# Designing a nanobody against UPF0235 protein GOHSU_12_00540

The target is UPF0235 protein GOHSU_12_00540 from Actinomycetes.

Target sequence: MAAAPQQIAVTVKPNSKKGPLVQTGPDGALTVYVREPATEGKANKAVGVLLAEHFGVPKSAVVLVGGATSRLKRFRIR

Starting nanobody, numbered sequentially along the chain: QVQLVESGGGLVQAGGSLTLSCVASGRTSSIVTVGWFRQAPGKEREFVAAINLYVGNTNYADSVKGRFTISRDDAKNTVYLQMNSLKPEETAVYYCAARVSGRRLRREEDYDYWGQGTQVTVSS

Folding the sequences together gives this model.
């Protein structure tokens, strides 16, 4: 299979009644909807949980590598 | 869309070995897990093995543990199933399958894309 991407682009939609939801977009980019507010800790924690479920990996394998204060984030799965 | 093509099936004597290949094409960056299933005549399709493409962990049906090995070659877009010590009851069509999300990996309905299968026949 093709190698897993080095970084995964994730657009976060906090405070969303659609959440919890992960949508796959073009080129492997994801949009992640969470019900939690945009406060840095709550939405980020919820996003990490959803990504771990999406990729079938432990939460510890989900590493934020960019965009910590942005709704557009980059993750590495390792 | 993802396309999967199996190859490497054939006739082998009991106790022999065979390596199956699954080549993916299309939007392969969306694939999280690749699995192998098999279906013997008159039976339901059953789980054989799976590999997570992000962390590399593997999962095997109890009946094949220690004899079968799932592996990958990312440069070739290929997942392999090495089958050793084959038994006649392992005669089946073997299918490659790909899953784009989720933790469950042992059921047919957990997978989104399927190959057409490759026949493996193990003679007594």
């Amino acid at each position: 299979m093709a190698a897993a991407p080095q970084q995964i682009a994730v657009t976060v939609k906090p405070n969303s009644k659609k959440g919890p939801l992960v949508q796959t977009g073009p080129d492997g980019a994801l949009t992640v909807y969470v019900r939690e507010p945009a406060t840095e800790g709550k939405a980020n924690k919820a996003v990490g949980v959803l990504l771990a479920e999406h990729f079938g990996v432990p939460k510890s394998a989900v590493v934020l590598v960019g965009g910590a204060t942005s709704r557009l984030k980059r993750f590495r799965i390792r | 869309q993802v396309q999967l093509v199996e190859s490497g099936g054939g006739l082998v004597q009991a106790g022999g070995s065979l390596t199956l290949s699954c080549v993916a094409s299309g939007r392969t960056s969306s694939i999280v897990t690749v699995g192998w299933f098999r279906q013997a005549p008159g039976k339901e399709r059953e789980f054989v093995a799976a590999i997570n493409l992000y962390v590399g962990n593997t999962n095997y049906a109890d009946s094949v543990k220690g004899r079968f090995t799932i592996s990958r070659d990312d440069a070739k877009n290929t997942v392999y199933l090495q089958m050793n010590s084959l038994k006649p009851e392992e005669t089946a069509v073997y299918y490659c399958a790909a899953r784009v999300s989720g933790r469950r990996l042992r059921r047919e309905e957990d997978y989104d894309y399927w190959g057409q299968g490759t026949q493996v026949t193990v003679s007594s």

All structures and effects on binding described here are computed predictions, not measurements.

## 1. R103N

R103N is expected to reduce affinity sharply. In the parent sequence, Arg103 of CDR3 packs against the target's Glu53, forms a salt bridge with it and hydrogen-bonds to the backbone of target Val57. Asparagine is shorter and neutral, so it probably cannot span these partners. The mutant has no reliably predicted binding mode.

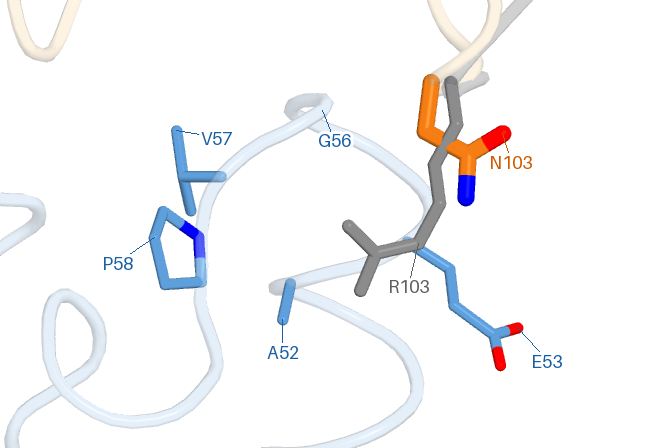
R103N, with the old side chain in gray, the new one in orange and target residues, including Glu53 and Val57, in blue. Each close-up shows one of several predicted models, with close polar atoms joined by dashes; the text follows the consensus of the predictions, so the two can differ.

## 2. R103L

With R103L, a large drop in affinity is also expected. Leucine offers a hydrocarbon surface but has neither a charge for the target's Glu53 nor a side-chain donor for the Val57 backbone. No convincing complex emerges, which suggests that hydrophobicity alone cannot replace the arginine.

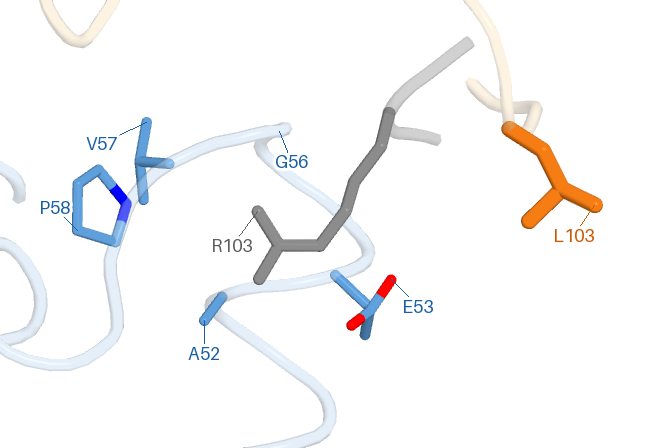
R103L laid onto the parent's pose, near target Glu53, Gly56 and Val57.

## 3. R103S

The R103S mutant is expected to have much lower affinity. Ser103 packs against the target's Gly56 but loses the arginine's contacts with Glu53 and Val57. Elsewhere, nanobody Arg27 gains a contact with target Pro26, apparently too little to compensate. The parent sequence keeps Arg103.

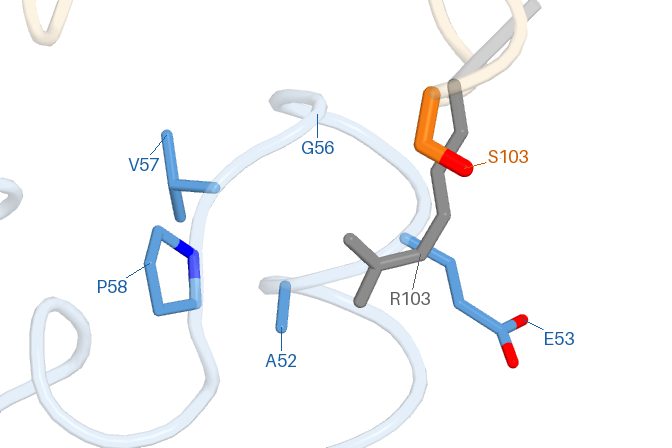
R103S beside target Glu53, Gly56 and Val57.

## 4. S101N

S101N is expected to reduce affinity greatly. Ser101 in CDR3 rests against the target's His54, part of a helix. Asparagine keeps the position polar while adding bulk, yet the mutant cannot be placed on the target with confidence. The original contact alone does not explain so large an effect.

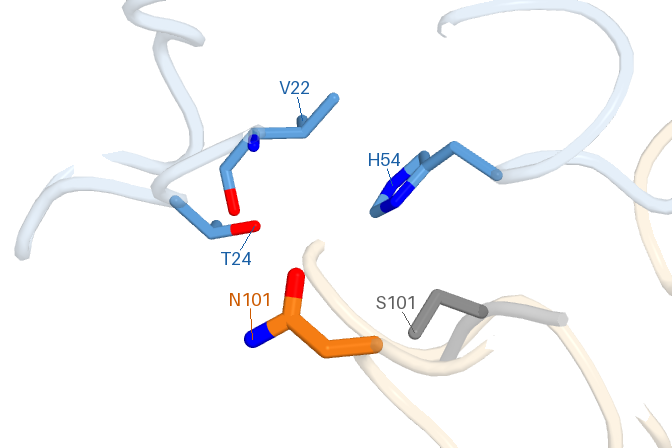
S101N with target Val22, Thr24 and His54.

## 5. Y54P

A steep loss of affinity is expected from Y54P. Tyr54 of CDR2 lies against a hydrophobic patch formed by the target's Ala4, Pro5, Ile8, Phe55 and Ile77. Proline removes the broad aromatic ring and constrains the loop backbone. Either change could explain why no dependable pose is found.

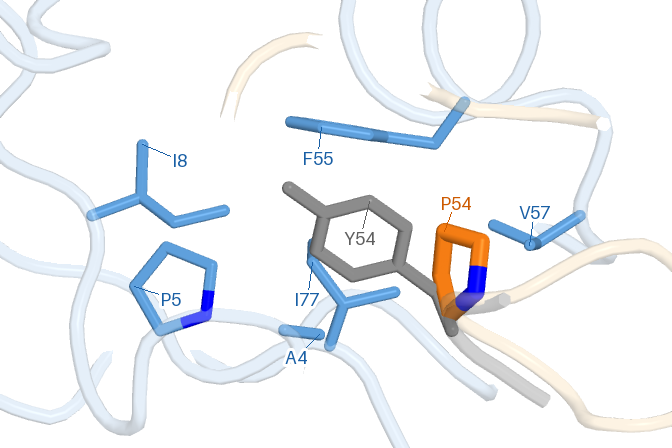
Y54P laid onto the parent's pose, among target Ala4, Pro5, Ile8, Phe55 and Ile77.

## 6. G102S

G102S is expected to reduce affinity severely. Gly102 in CDR3 makes backbone-to-backbone hydrogen bonds with the target's Glu53 and His54, whereas the mutant's placement is uncertain. Glycine allows close approach and unusual backbone angles, so even serine's small side chain may crowd the helix or distort the loop.

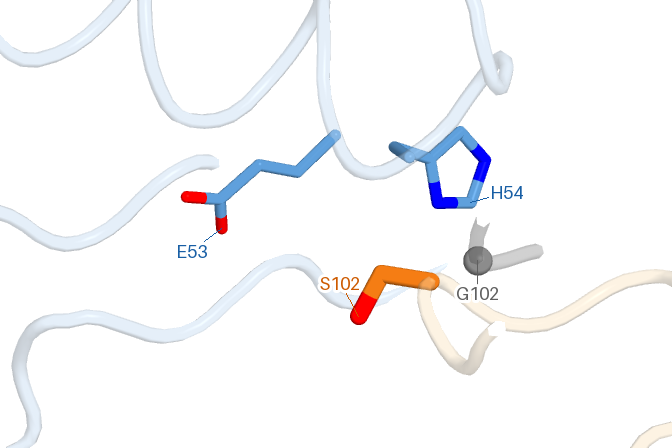
G102S next to target Glu53 and His54.

## 7. L53D

For L53D, the expected reduction in affinity is large. Leu53 in CDR2 packs against the target's Met1. Aspartate puts a negative charge where two hydrophobic side chains meet, and shielding that charge from water would probably be costly. The mutant yields no trustworthy complex.

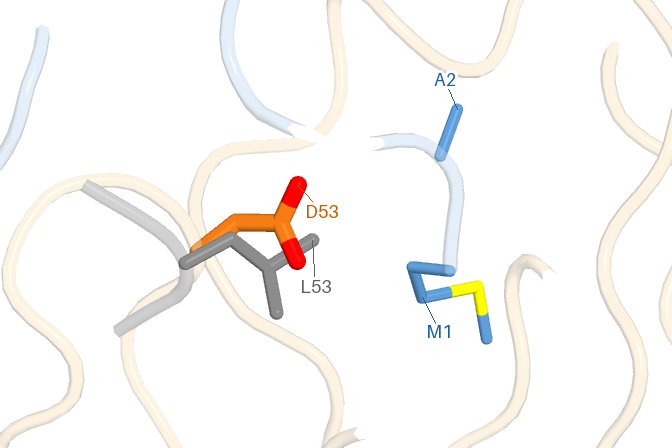
L53D laid onto the parent's pose, near target Met1 and Ala2.

## 8. Y54Q

Y54Q is expected to reduce affinity drastically. Glutamine has length and lacks proline's backbone restrictions, but its polar amide is a poor match for the target patch around Ile8, Phe55 and Ile77. Again no pose is well supported, pointing to the loss of the ring as the likely cause.

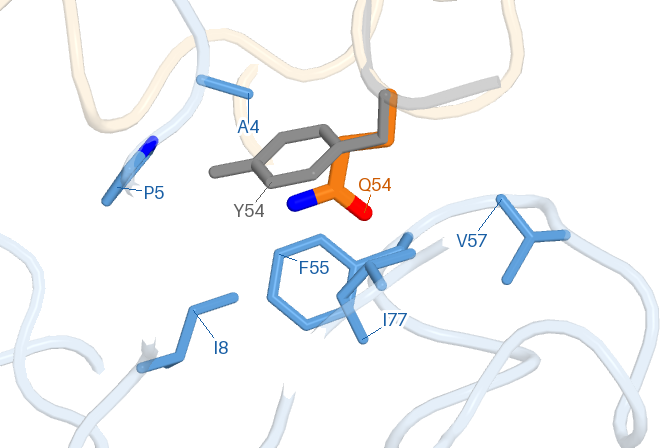
Y54Q laid onto the parent's pose, facing target Ile8, Phe55 and Ile77.

## 9. Y54S

Affinity is expected to fall a long way with Y54S. Serine retains a hydroxyl but is far too small to cover the target surface that tyrosine occupies, and the binding mode is unresolved. Tyr54 seems to matter mainly for its large nonpolar face. The starting nanobody remains the parent sequence.

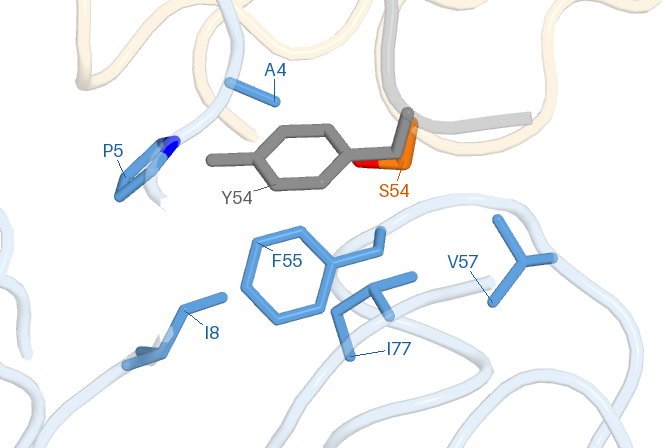
Y54S laid onto the parent's pose, with target Pro5, Ile8, Phe55 and Ile77.

## 10. S29A+I31L+S101T

Together, S29A+I31L+S101T are expected to enhance affinity. In CDR1, Ser29 only grazes the target's Asp27 and Gly28, whereas Ala29 packs against Asp27. Leu31 likewise turns isoleucine's marginal contact with target Met1 into steady packing. In CDR3, Thr101 keeps the contact with target His54, and neighboring Val100 gains a backbone hydrogen bond to that histidine.

There are losses too. Nanobody Gly102 gives up its hydrogen bond to target Glu53, and Arg103 loses both its salt bridge and its bond to Val57, so those interactions are evidently dispensable here. Closer packing may outweigh them, although no single substitution can be credited. This mutant becomes the parent sequence.

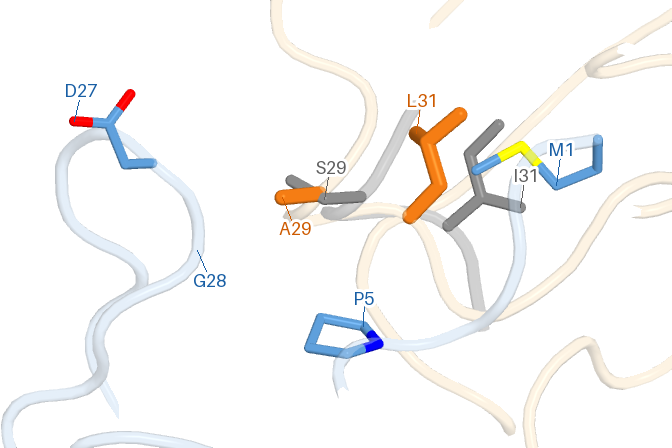
S29A and I31L near target Met1, Pro5, Asp27 and Gly28.

## 11. R27K+T28S+Y54Q

The combination R27K+T28S+Y54Q is expected to reduce affinity heavily. The two CDR1 substitutions are conservative and affect residues at the fringe of the interface: Arg27 brushes the target's Pro26 and Asp27, and Thr28 brushes Met1. No credible pose is obtained. Y54Q has the same effect alone, making it the likely cause and leaving the other two hard to judge.

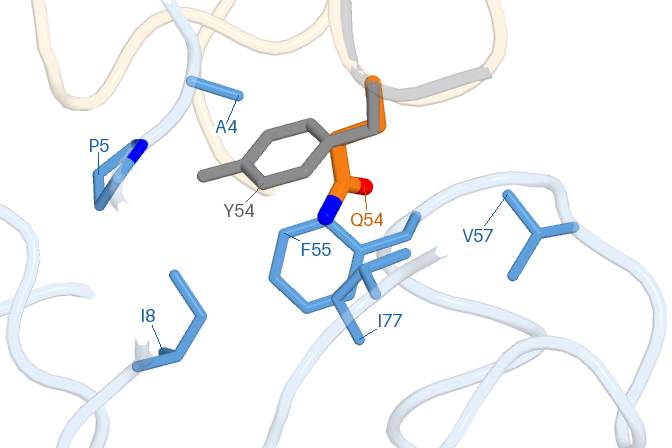
Y54Q laid onto the parent's pose, beside target Ala4, Pro5, Ile8, Phe55 and Ile77.

## 12. L31V

L31V is expected to reduce affinity. Leu31 packs against the target's Met1, while Val31 makes no lasting contact with the target. Valine is shorter and, like the original isoleucine, branches close to the backbone. Leucine branches farther out, which may help it reach the methionine, and it stays in the parent sequence.

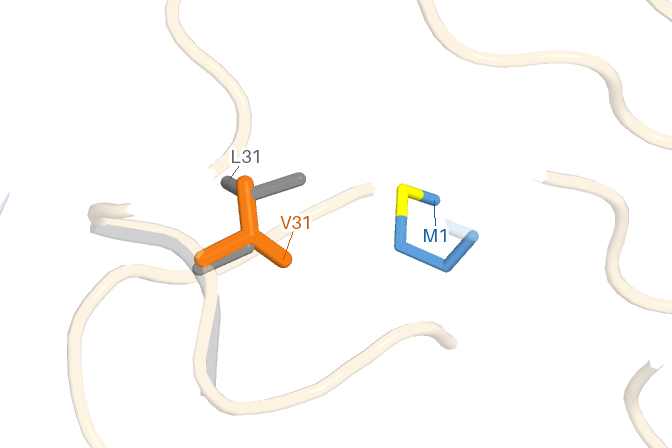
L31V with target Met1.

## 13. L105I

An enhancement of affinity is expected from L105I. Neither leucine nor isoleucine at this CDR3 position touches the target consistently, so the contacts do not explain the gain. Isoleucine's branching might favor a useful loop conformation, but that is conjecture. Ile105 is carried forward.

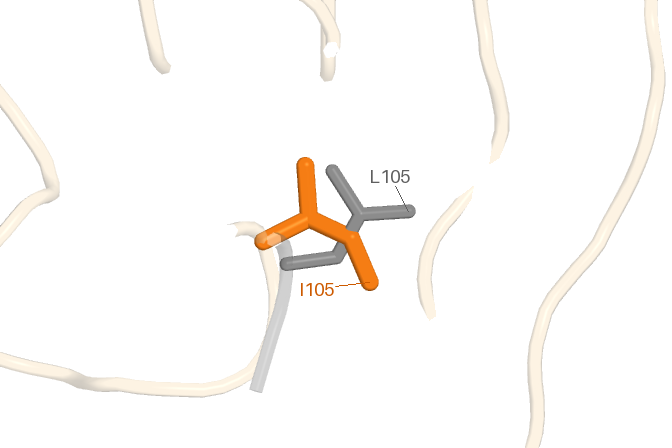
L105I, with no target residue close enough to be drawn.

## 14. S30Y+V32I+R103Y

S30Y+V32I+R103Y is expected to reduce affinity greatly. In CDR1, Ser30 only skims the target's Thr24 and Gly28, while Tyr30 packs against Asp27 and Gly28 and hydrogen-bonds to the Asp27 backbone. Ile32 adds target His54 to valine's contact with Phe55. In CDR3, Tyr103 packs against target Glu53, as arginine does.

However, nanobody Tyr54 loses its contact with target Ile8. The added bulk may shift the nanobody on the hydrophobic patch, and removing a positive charge near Glu53 may also hurt. These effects cannot be separated, but extra contacts clearly do not guarantee a better prediction.

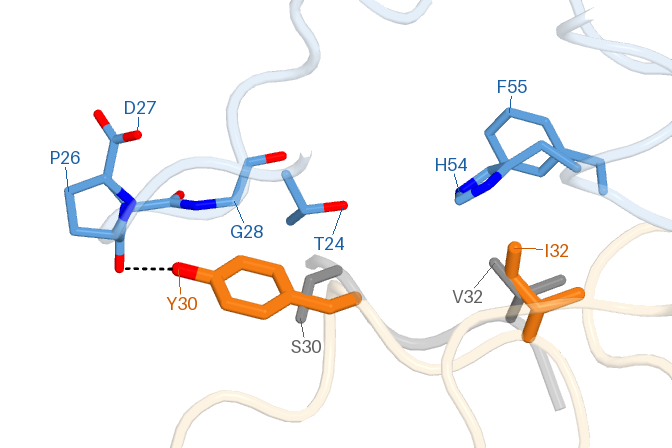
S30Y and V32I beside target Thr24, Asp27, Gly28, His54 and Phe55.

## 15. T28L

T28L is expected to enhance affinity. Thr28 in CDR1 makes only glancing contact with the target's Ala2, whereas Leu28 packs against both Ala2 and Ala3. A longer nonpolar side chain plausibly suits this alanine-rich N-terminal stretch.

The surrounding contacts rearrange. Nanobody Ala29 gains target Pro5, while Ala24 and Val34 lose target Met1 and Asp74 loses target Ala3. The target's N-terminus appears to trade contacts, largely with the framework, for a closer fit to this part of CDR1. Leu28 joins the parent sequence.

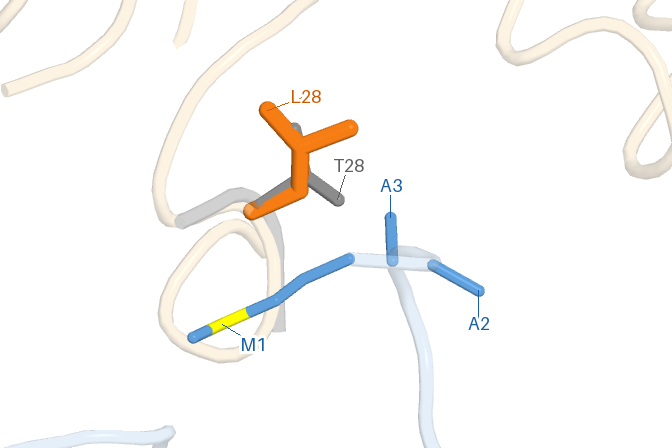
T28L next to target Met1, Ala2 and Ala3.

## 16. V34M+Y54F+T101N

With V34M+Y54F+T101N, affinity is expected to decrease. Met34 in CDR1 reaches the target's Met1, which Val34 no longer does. Phe54 preserves tyrosine's packing on the hydrophobic patch and adds a backbone hydrogen bond to target Arg78, consistent with the ring being the important feature. Asn101 still touches target His54, but nanobody Ala29 loses target Pro5.

Asparagine at position 101 is a suspect, given the earlier S101N result, although this mutant does not isolate it. None of the three substitutions is kept.

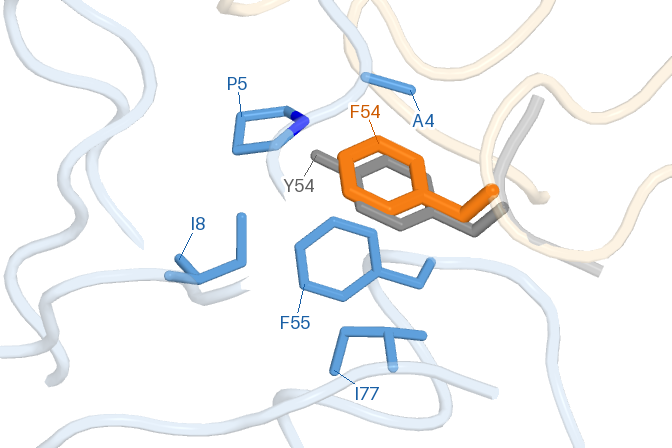
Y54F among target Ala4, Pro5, Ile8, Phe55 and Ile77.

## 17. A29Y+V32I+L53I

A large reduction in affinity is expected for A29Y+V32I+L53I. Tyr29 packs against the target's Asp27 and Gly28 but lacks alanine's contact with Pro5. Ile32 stays on target Phe55, and Ile53 loses leucine's by now faint contact with target Ala3 and Ala4.

Nanobody Ser30 gains target Thr24, but Arg27 loses the salt bridge it makes with target Asp27 in the parent, Leu28 loses target Ala3, and Tyr54 loses target Ile77. As in mutant 14, a bulkier CDR1 accompanies poorer packing of Tyr54. Both mutants contain V32I, so the new tyrosines cannot be blamed alone. The parent sequence is unchanged.

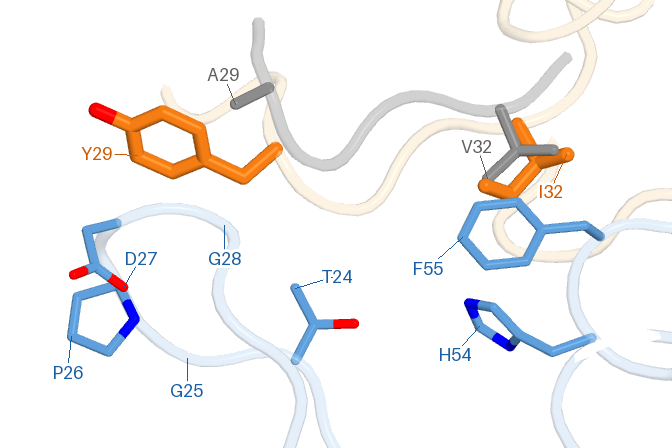
A29Y and V32I near target Asp27, Gly28, His54 and Phe55.

## The resulting design

The best design is mutant 15, which carries T28L+S29A+I31L+S101T+L105I. Its interface is confidently predicted, and it is expected to have much higher affinity than the starting nanobody.

Final sequence: QVQLVESGGGLVQAGGSLTLSCVASGRLASLVTVGWFRQAPGKEREFVAAINLYVGNTNYADSVKGRFTISRDDAKNTVYLQMNSLKPEETAVYYCAARVTGRRIRREEDYDYWGQGTQVTVSS

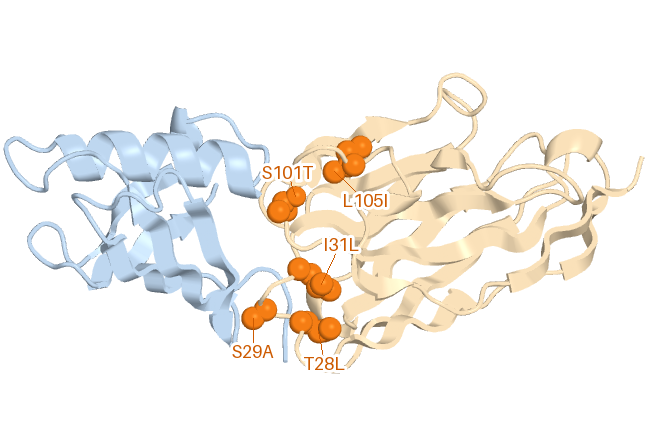
The final complex, with the target in pale blue, the nanobody in pale orange and side chains that differ from the start as orange spheres.

## What this target wants from a binder

The predictions favor an aromatic ring at nanobody position 54, covering the target's Ala4, Pro5, Ile8, Phe55 and Ile77. Tyrosine is the best-supported choice, while phenylalanine keeps the packing but is untested alone. Around it, nanobody Val32 packs against target Phe55, Asn52 hydrogen-bonds to the Phe55 backbone, and Val55 rests on target Val57 and Arg78.

At the target helix, the predictions favor a close approach by CDR3. Val100 and Gly102 make backbone hydrogen bonds to target His54, a small side chain at 101 packs against it, and Arg103 lies against target Glu53, even without a salt bridge. Isoleucine is preferred to leucine at 105 for reasons that remain unclear.

In CDR1, the favored arrangement has Leu28 against the target's Ala2 and Ala3, a compact Ala29 against Pro5 and Asp27, and Arg27 paired with target Asp27. Leucine is preferred to valine at 31, although it has no steady target contact in the final model.

The predictions argue against proline, glutamine or serine at 54, aspartate at 53, asparagine at 101, serine at 102, and any of the tested replacements for Arg103. They also suggest caution with added bulk at 29, 30 and 32, though that evidence comes only from combined substitutions.